# Designing a nanobody against CHIT_2

The target is the CHIT_2 protein from Pancrustacea: MKTFIVVAAVLVAGASAQDSFKCPDDFGFYPHHISCDKYWKCDNNVAELKTCGNGLAFDASDSKFLTENCDYIHNVECGERSQLEPPISTPHCERLYGIFADDKKCDTFWNCWNGEASRYQCSPGLAYDREARVCMWADQVPECRNEGLNN

The starting nanobody, numbered sequentially along its chain: EVQLVESGGGLVQPGGSLRLSCAASGRTFRLYPMGWYRQAPGKGRELVAGISPTGSRTGYADSVKGRFTISRDNAKNTLYLQMNSLRPEDTAVYYCAFLLLEPVGPGGLKLDYWGQGTLVTVSS

A model of the two together, with the target as the first chain:
């Protein structure tokens, strides 16, 4: 005899968690309460859940809620909105959108747009600093101290 | 609109000190790396110091390492450069910059915005 409680309540609760949102105004763009890459588009008082591209996040800085803006995650203050969609990766791109350090060369980083990677190289003597998100003097980037000039 | 206003330049004798400030306007200051550039007469512009968005990482050109200190106050949207042991070769117009990595089209990046600059003259 199998007991398969469906824990079903749990299982049925496995029906996707539906967010609901009551539009504060007849038109606007509002942050999702937990997900940094999701937002509510309100149009004619009807809320539609929207998701930014993979690697982008919704910029909630417009106090008038009139700007539909998804920007690179590092350009957005997510605050308590800690969730993101799982990564969708392509060669050199950990997510479809973003700026990523190269796995092997310290002087190289990739700009990813819809999964298409464009290669960039720091000036001679510099290396890409992942924390600063800028090229810095290679002997001053902790992850790259042993490489000096990149080849 | 993002604006950067440098101040604190002036005339100083060799061995002296100056502290440069850069007031930034705009809500994005704390999210971006910042830097100080300088341009001496007849030369190209060079980066002399850089700082991460939180201030946890800094870097310096060899010509200023040990003498200059970059810092930032994100609550005041202000970038600083403390310049000690100044030398005549430090004479230049100094600029602060946002070091922005933004796409400007397929395969392109926008790397920085400039302030208007402040003149530092080191002479006896």
């Amino acid at each position: 005899m199998k007991t398969f409680i469906v824990v079903a309540a749990v299982l049925v609760a496995g029906a996707s968690a539906q967010d609901s949102f009551k539009c504060p105004d007849d038109f606007g763009f509002y942050p999702h309460h937990i997900s940094c890459d999701k937002y509510w588009k309100c149009d004619n008082n009807v809320a539609e859940l929207k998701t930014c591209g993979n690697g982008l996040a919704f910029d909630a800085s417009d106090s008038k809620f009139l700007t539909e803006n998804c920007d690179y995650i590092h350009n957005v203050e997510c605050g308590e909105r800690s969730q993101l969609e799982p990564p969708i990766s392509t060669p050199h791109c950990e997510r479809l959108y973003g700026i990523f350090a190269d796995d092997k060369k310290c002087d190289t980083f990739w700009n990813c747009w819809n999964g298409e990677a464009s290669r960039y190289q720091c000036s001679p003597g510099l290396a890409y600093d992942r924390e600063a998100r800028v090229c810095m003097w290679a002997d001053q980037v902790p992850e790259c101290r042993n490489e000096g000039l990149n080849n | 609109e993002v604006q950067l206003v440098e101040s604190g330049g002036g005339l100083v004798q060799p061995g002296g000190s100056l502290r440069l400030s850069c007031a930034a306007s705009g809500r994005t200051f704390r999210l971006y790396p910042m830097g100080w550039y300088r341009q001496a007469p007849g030369k190209g512009r060079e980066l002399v110091a850089g700082i991460s968005p939180t201030g946890s990482r800094t870097g310096y050109a060899d010509s200023v390492k040990g003498r200059f200190t970059i810092s930032r106050d994100n609550a005041k949207n202000t970038l600083y450069l403390q310049m000690n042991s100044l030398r005549p070769e430090d004479t230049a117009v100094y600029y602060c910059a946002f070091l922005l990595l933004e796409p400007v089209g397929p395969g392109g990046l926008k790397l920085d915005y400039w302030g208007q600059g402040t003149l530092v003259t080191v002479s006896s």

All structures and outcomes here are computed from predicted models of the binding interface, not measured.

1. What do I51F and L101F do to the starting nanobody? Its I51, in CDR2, grazes target M136, while L101, in CDR3, rests against target I99 and Y128. The variant ranks far worse, and its position on the target becomes uncertain. One or both phenylalanines may be too bulky, but this trial cannot separate them.

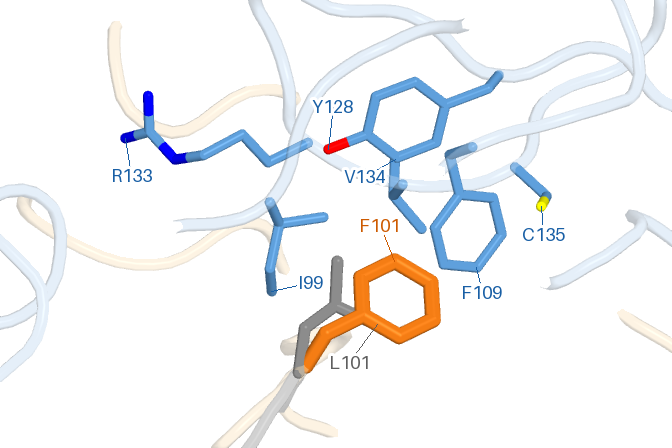
L101F among target I99, F109, Y128 and V134, with the old side chain in gray, the new one in orange and target residues in blue. The close-ups each come from a single predicted structure, whose polar contacts are dashed; the description keeps to bonds found in a majority of the models.

2. How does the starting design respond to L31S and L109A? Binder L31, in CDR1, lies against target V76 and E77 and makes a backbone hydrogen bond to R133. Binder L109, in CDR3, meets target F109. This pair ranks far worse, with no reliable placement. Both mutations remove nonpolar surface, which probably helps seat these loops.

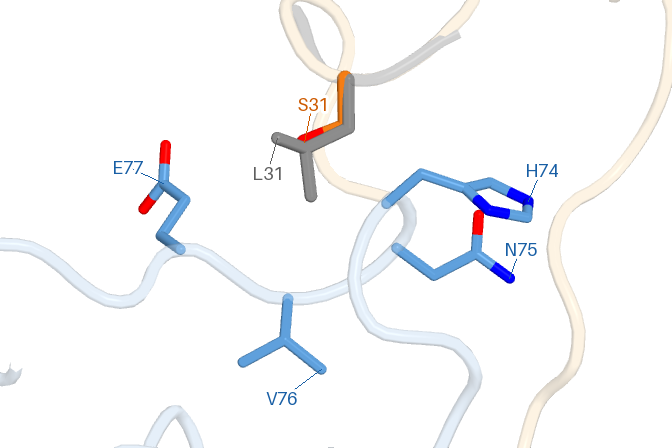
L31S laid onto the earlier design's pose, beside target H74, N75, V76 and E77.

3. What happens with two aspartates, R27D and P53D? Binder R27, in CDR1, has no consistent partner, and P53, in CDR2, touches target A132. The result ranks worse than the start and has no dependable pose. A negative charge near target E131 could be unwelcome, though either mutation might be responsible.

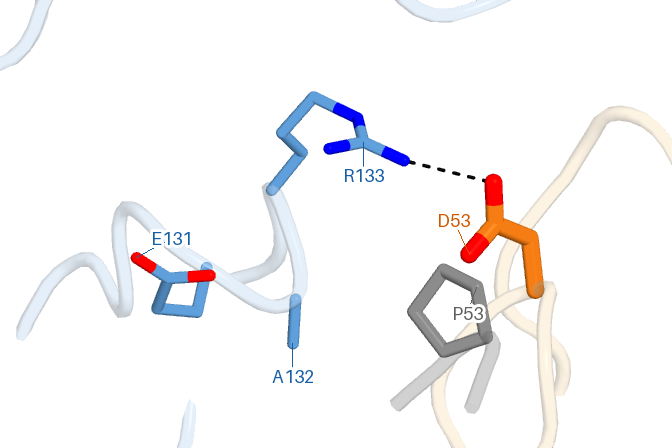
P53D beside target E131, A132 and R133.

4. What if two glycines gain side chains, through G59Y and G107V? Binder G59, in CDR2, only skims target M136, W137 and Q140, and G107, in CDR3, makes no regular contact. The design ranks better and becomes the running best. In a shifted pose, Y59 hydrogen-bonds to target D129 and presses against A132, M136 and W137, while the binder's framework L47 picks up target M136. V107 still lacks a partner, so the likelier contributor is tyrosine, whose ring covers nonpolar surface while its hydroxyl can reach an acid.

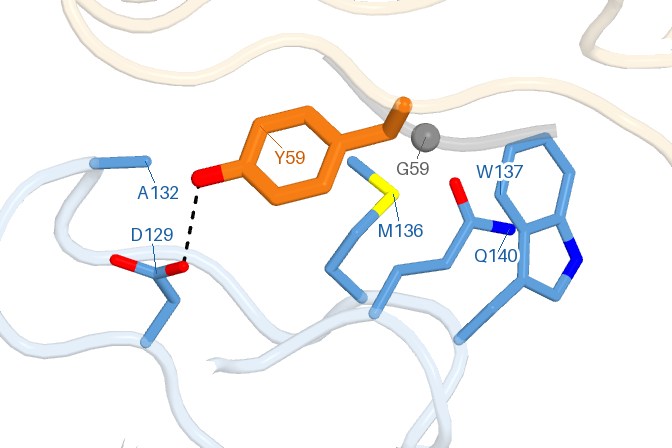
G59Y with target D129, A132, M136, W137 and Q140.

5. How do R30H and L31V fare in CDR1? Binder R30 forms a salt bridge with target E77, and L31 contacts target V76, E77 and R133. They rank far worse than the running best. The pose shifts, H30 finds no lasting partner, and V31 merely brushes target N75. Histidine is usually neutral and valine is shorter than leucine, so the loop plausibly loses both charge pairing and reach.

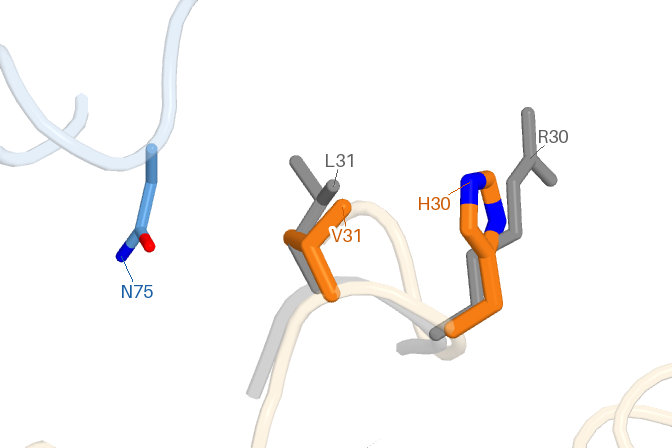
L31V and R30H near target N75, with the old binder laid onto the new pose.

6. What does S52I do on its own? Binder S52, in CDR2, sits against target A132. The mutation ranks better and joins the running best. I52 touches both E131 and A132 on the target, and binder V107 now reaches target Y72. Binder S56 loses its hydrogen bond to target E131, and R57 loses some close contact with target D129. The larger nonpolar side chain seems to cover enough extra surface to outweigh those losses.

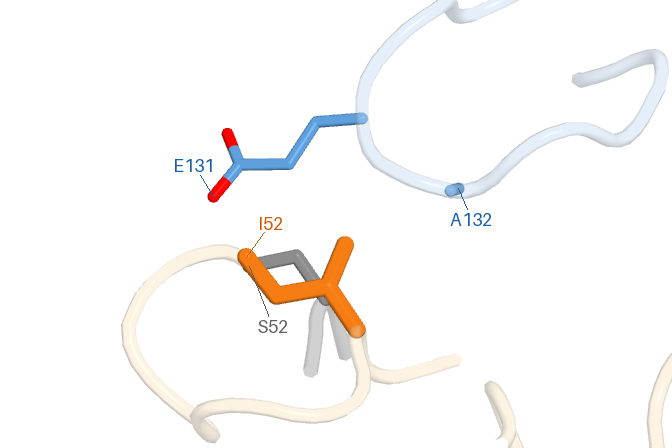
S52I beside target E131 and A132.

7. What happens when Y59G and V107G restore the original glycines? Binder Y59 hydrogen-bonds to target D129 and lies along M136, W137 and Q140, while V107 touches target Y72. The reversal ranks far worse, and the binder cannot be placed with confidence. At least one of these side chains appears to matter even with I52 present.

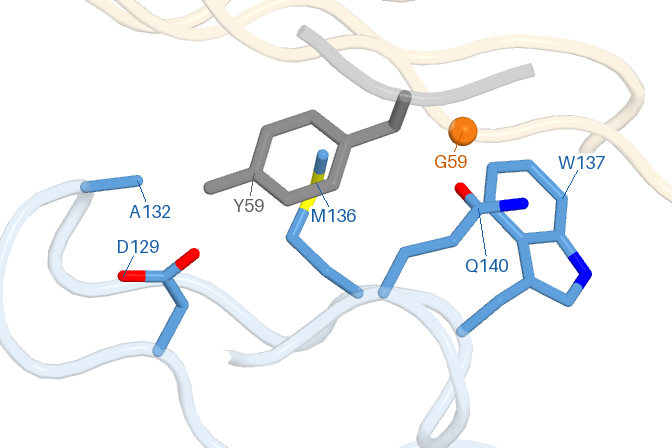
Y59G with target D129, A132, M136, W137 and Q140.

8. How much does L99V change things? Binder L99, in CDR3, makes only glancing contact with target V134 and M136. This single mutation ranks far worse and leaves the pose unresolved. Such light contacts do not explain so large a drop. Leucine may support the shape of CDR3 in a way that the shorter, beta-branched valine cannot.

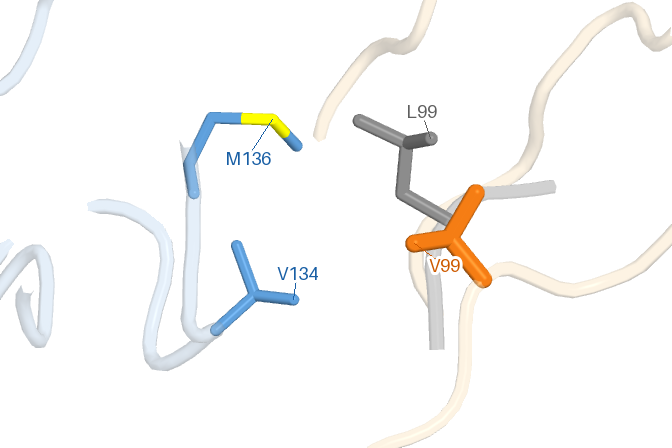
L99V near target V134 and M136.

9. What comes of pairing R30Y with Y59Q? Binder R30 has its salt bridge to target E77, and Y59 engages target D129, M136, W137 and Q140. The variant ranks far worse. Y30 hydrogen-bonds to E77 and Q59 keeps the tyrosine's partners, though contacts from binder R27 to target S61 and binder R57 to target E131 fall away. Keeping the same partners is evidently not enough: the charge at 30, the aromatic ring at 59, or both probably count.

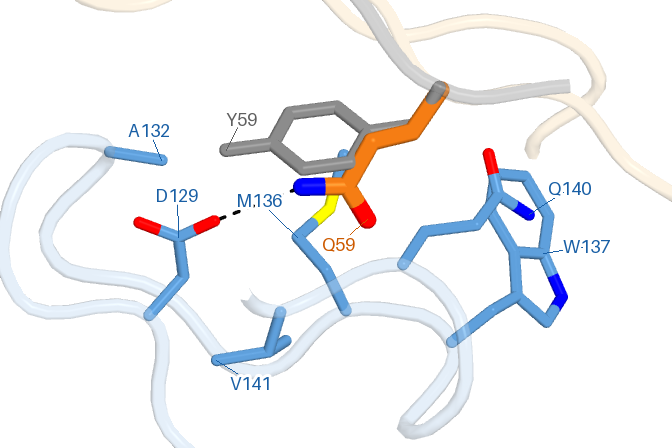
Y59Q among target D129, M136, W137 and Q140.

10. How do the larger side chains of P53R and V107Y fare? Binder P53 now has no persistent contact, and V107 leans on target Y72. Together they rank worse. R53 finds no steady partner, and Y107 meets target D71 instead of Y72. That exchange may be a poor one, or CDR2 may miss the stiffness of proline.

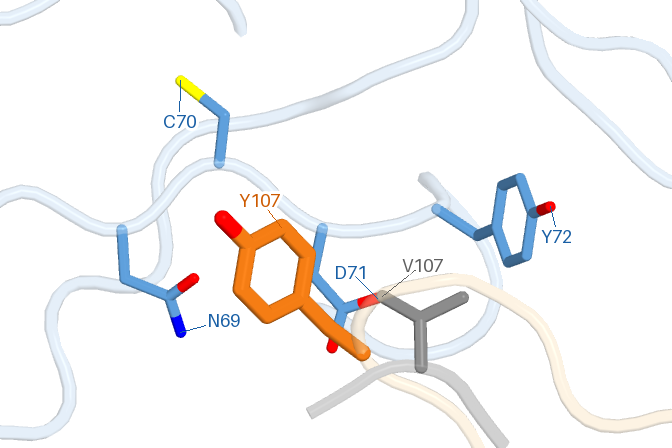
V107Y near target N69, C70, D71 and Y72.

11. What is the effect of L31N with L101F? Binder L31 touches target N75 and E77, while L101 nestles among target I99, F109, Y128 and V134. The ranking is far worse. N31 only skims the target from H74 to E77, F101 retains just V134, and binder R27 loses target S61. Asparagine may be too polar for its spot, and a rigid ring may fit the hydrophobic patch less well than leucine.

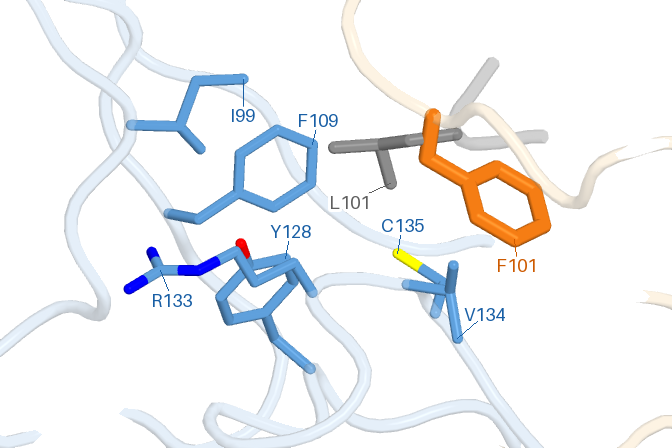
L101F with target I99, F109, Y128 and V134.

12. What about smaller residues at the same positions, L31S and L101V? The binder's leucines again start against target N75 and E77 and the patch around Y128, respectively. This version also ranks far worse. S31 hydrogen-bonds to the backbone of target N75, V101 reaches only target F109, and binder V107 loses target Y72. Leucine's length and shape seem to suit both sites, although neither is ever mutated alone.

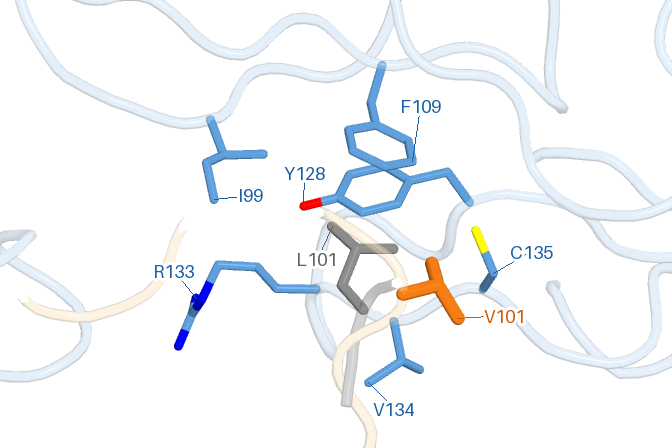
L101V with target I99, F109, Y128 and V134.

13. Where do F29I and R57S lead? Binder F29, in CDR1, has no regular target contact. Binder R57, in CDR2, forms salt bridges with target D129 and E131 and touches P142. The design ranks far worse, and no trustworthy pose emerges. Losing the positive charge beside two acids is a likely cause, though F29 could also support its own loop.

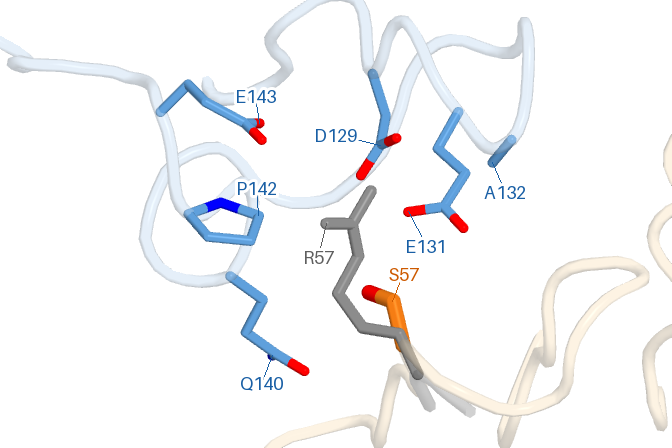
R57S laid onto the earlier design's pose, near target D129, E131, P142 and E143.

14. What do R57E and L99F do together? Binder R57 pairs with target D129 and E131, and L99 lightly contacts target V134 and M136. The combination ranks worse. The nanobody adopts a different pose, with E57 near the similarly charged target E116 and F99 lacking any stable contact. Repulsion from D129 and E131 may disfavor the earlier pose, and the added bulk at 99 could contribute.

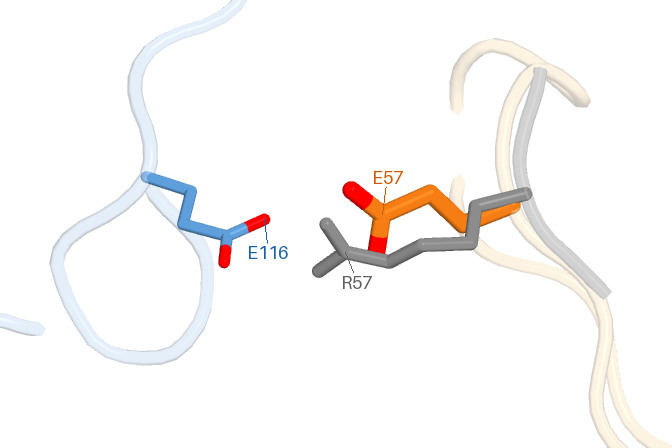
R57E near target E116, with the old binder laid onto the new pose.

15. How does the running best take Y32T and R57V? Binder Y32, in CDR1, rests on target N75, and R57 bridges target D129 and E131. The outcome is a far worse ranking, with the placement in doubt. Valine cannot replace those salt bridges, and threonine has less reach than tyrosine. Serine, glutamate and valine at 57 all point to a need for positive charge, though each comes with a second mutation.

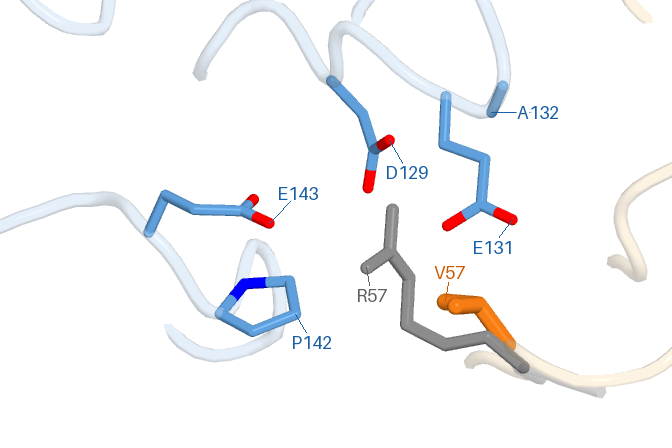
R57V laid onto the earlier design's pose, near target D129, E131 and P142.

16. What follows from P33S and V104I? Binder P33, in CDR1, grazes target A132 and V134, while V104, in CDR3, sits against target I99, N111 and Y120. The pair ranks better, and both are carried into the running best. S33 hydrogen-bonds to the backbone of target A132, and I104 keeps the valine's partners. The gain could come from the new bond, from slightly fuller packing, or from both.

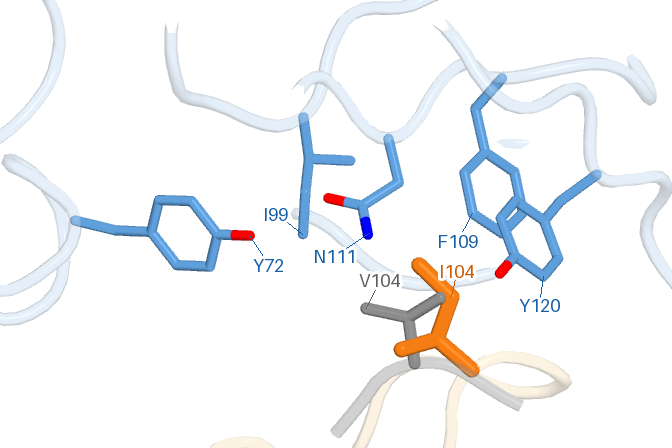
V104I among target Y72, I99, F109, N111 and Y120.

17. What do L100I and P103W change in CDR3? Binder L100 brushes target V134, and P103 lies against target Y120. The ranking stays about the same, so the running best is kept. Each new residue retains its predecessor's partner. Binder L109 gains target N75, while binder L31 loses its backbone hydrogen bond to target R133, and these changes may roughly cancel.

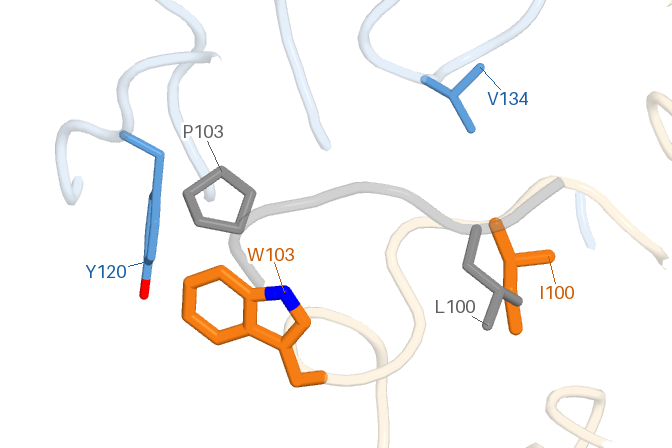
P103W and L100I near target Y120 and V134, with the old binder laid onto the new pose.

18. What results from S33Y and K110R? Binder S33 hydrogen-bonds to the backbone of target A132, and K110, in CDR3, has no consistent partner. The variant ranks far worse and cannot be reliably positioned. Since K110R keeps its charge and replaces a residue without a steady contact, the likelier cause is tyrosine crowding a space that accommodates serine or proline.

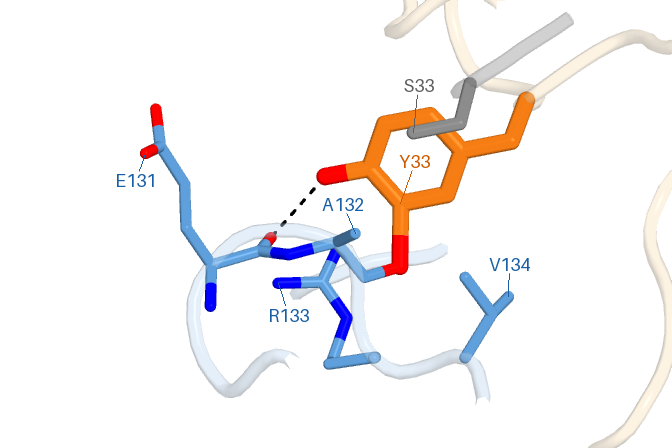
S33Y beside target E131, A132, R133 and V134.

The best design overall comes from trial 16. It carries P33S, S52I, G59Y, V104I and G107V, ranks far better than the start, and has a confidently predicted interface.

Its sequence is: EVQLVESGGGLVQPGGSLRLSCAASGRTFRLYSMGWYRQAPGKGRELVAGIIPTGSRTYYADSVKGRFTISRDNAKNTLYLQMNSLRPEDTAVYYCAFLLLEPIGPVGLKLDYWGQGTLVTVSS

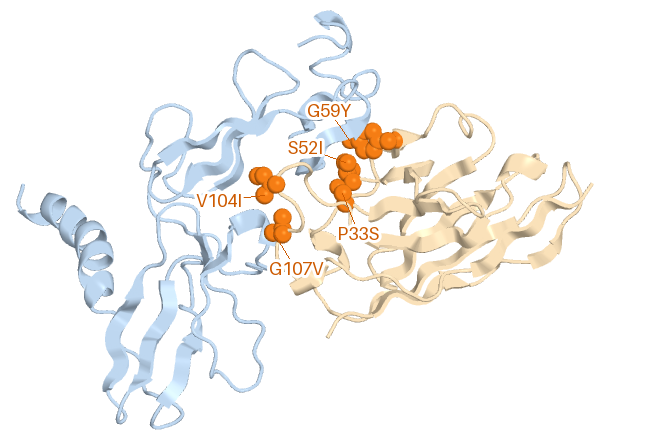
The whole final complex, with the target in pale blue, the binder in pale orange and side chains that differ from the start as orange spheres.

Against CHIT_2, the predictions favor positive charges facing the target's acids: binder R30 at target E77, and binder R57 at target D129 and E131. In CDR2 they also favor isoleucine at 52, against target E131 and A132, and tyrosine at 59, which bonds to target D129 while covering M136 and W137. The binder's framework adds to this area, with L47 and A61 against target W137 and a backbone hydrogen bond between binder Y60 and target Q140.

In CDR3, the preferred side chains are aliphatic and of medium size: L99 beside target V134, L101 among target I99, F109, Y128 and V134, and I104 against target I99, N111 and Y120. CDR1 does best with L31 and Y32 around target N75, and with a small residue at 33, where serine can bond to the target's backbone.

The predictions argue against removing either arginine's charge, giving up the ring at 59, shortening the leucines at 31, 99 and 101, or placing aromatic rings at 33, 99 or 101. Only S52I and L99V are tested alone, so the other preferences are inferences from paired mutations and their modelled contacts.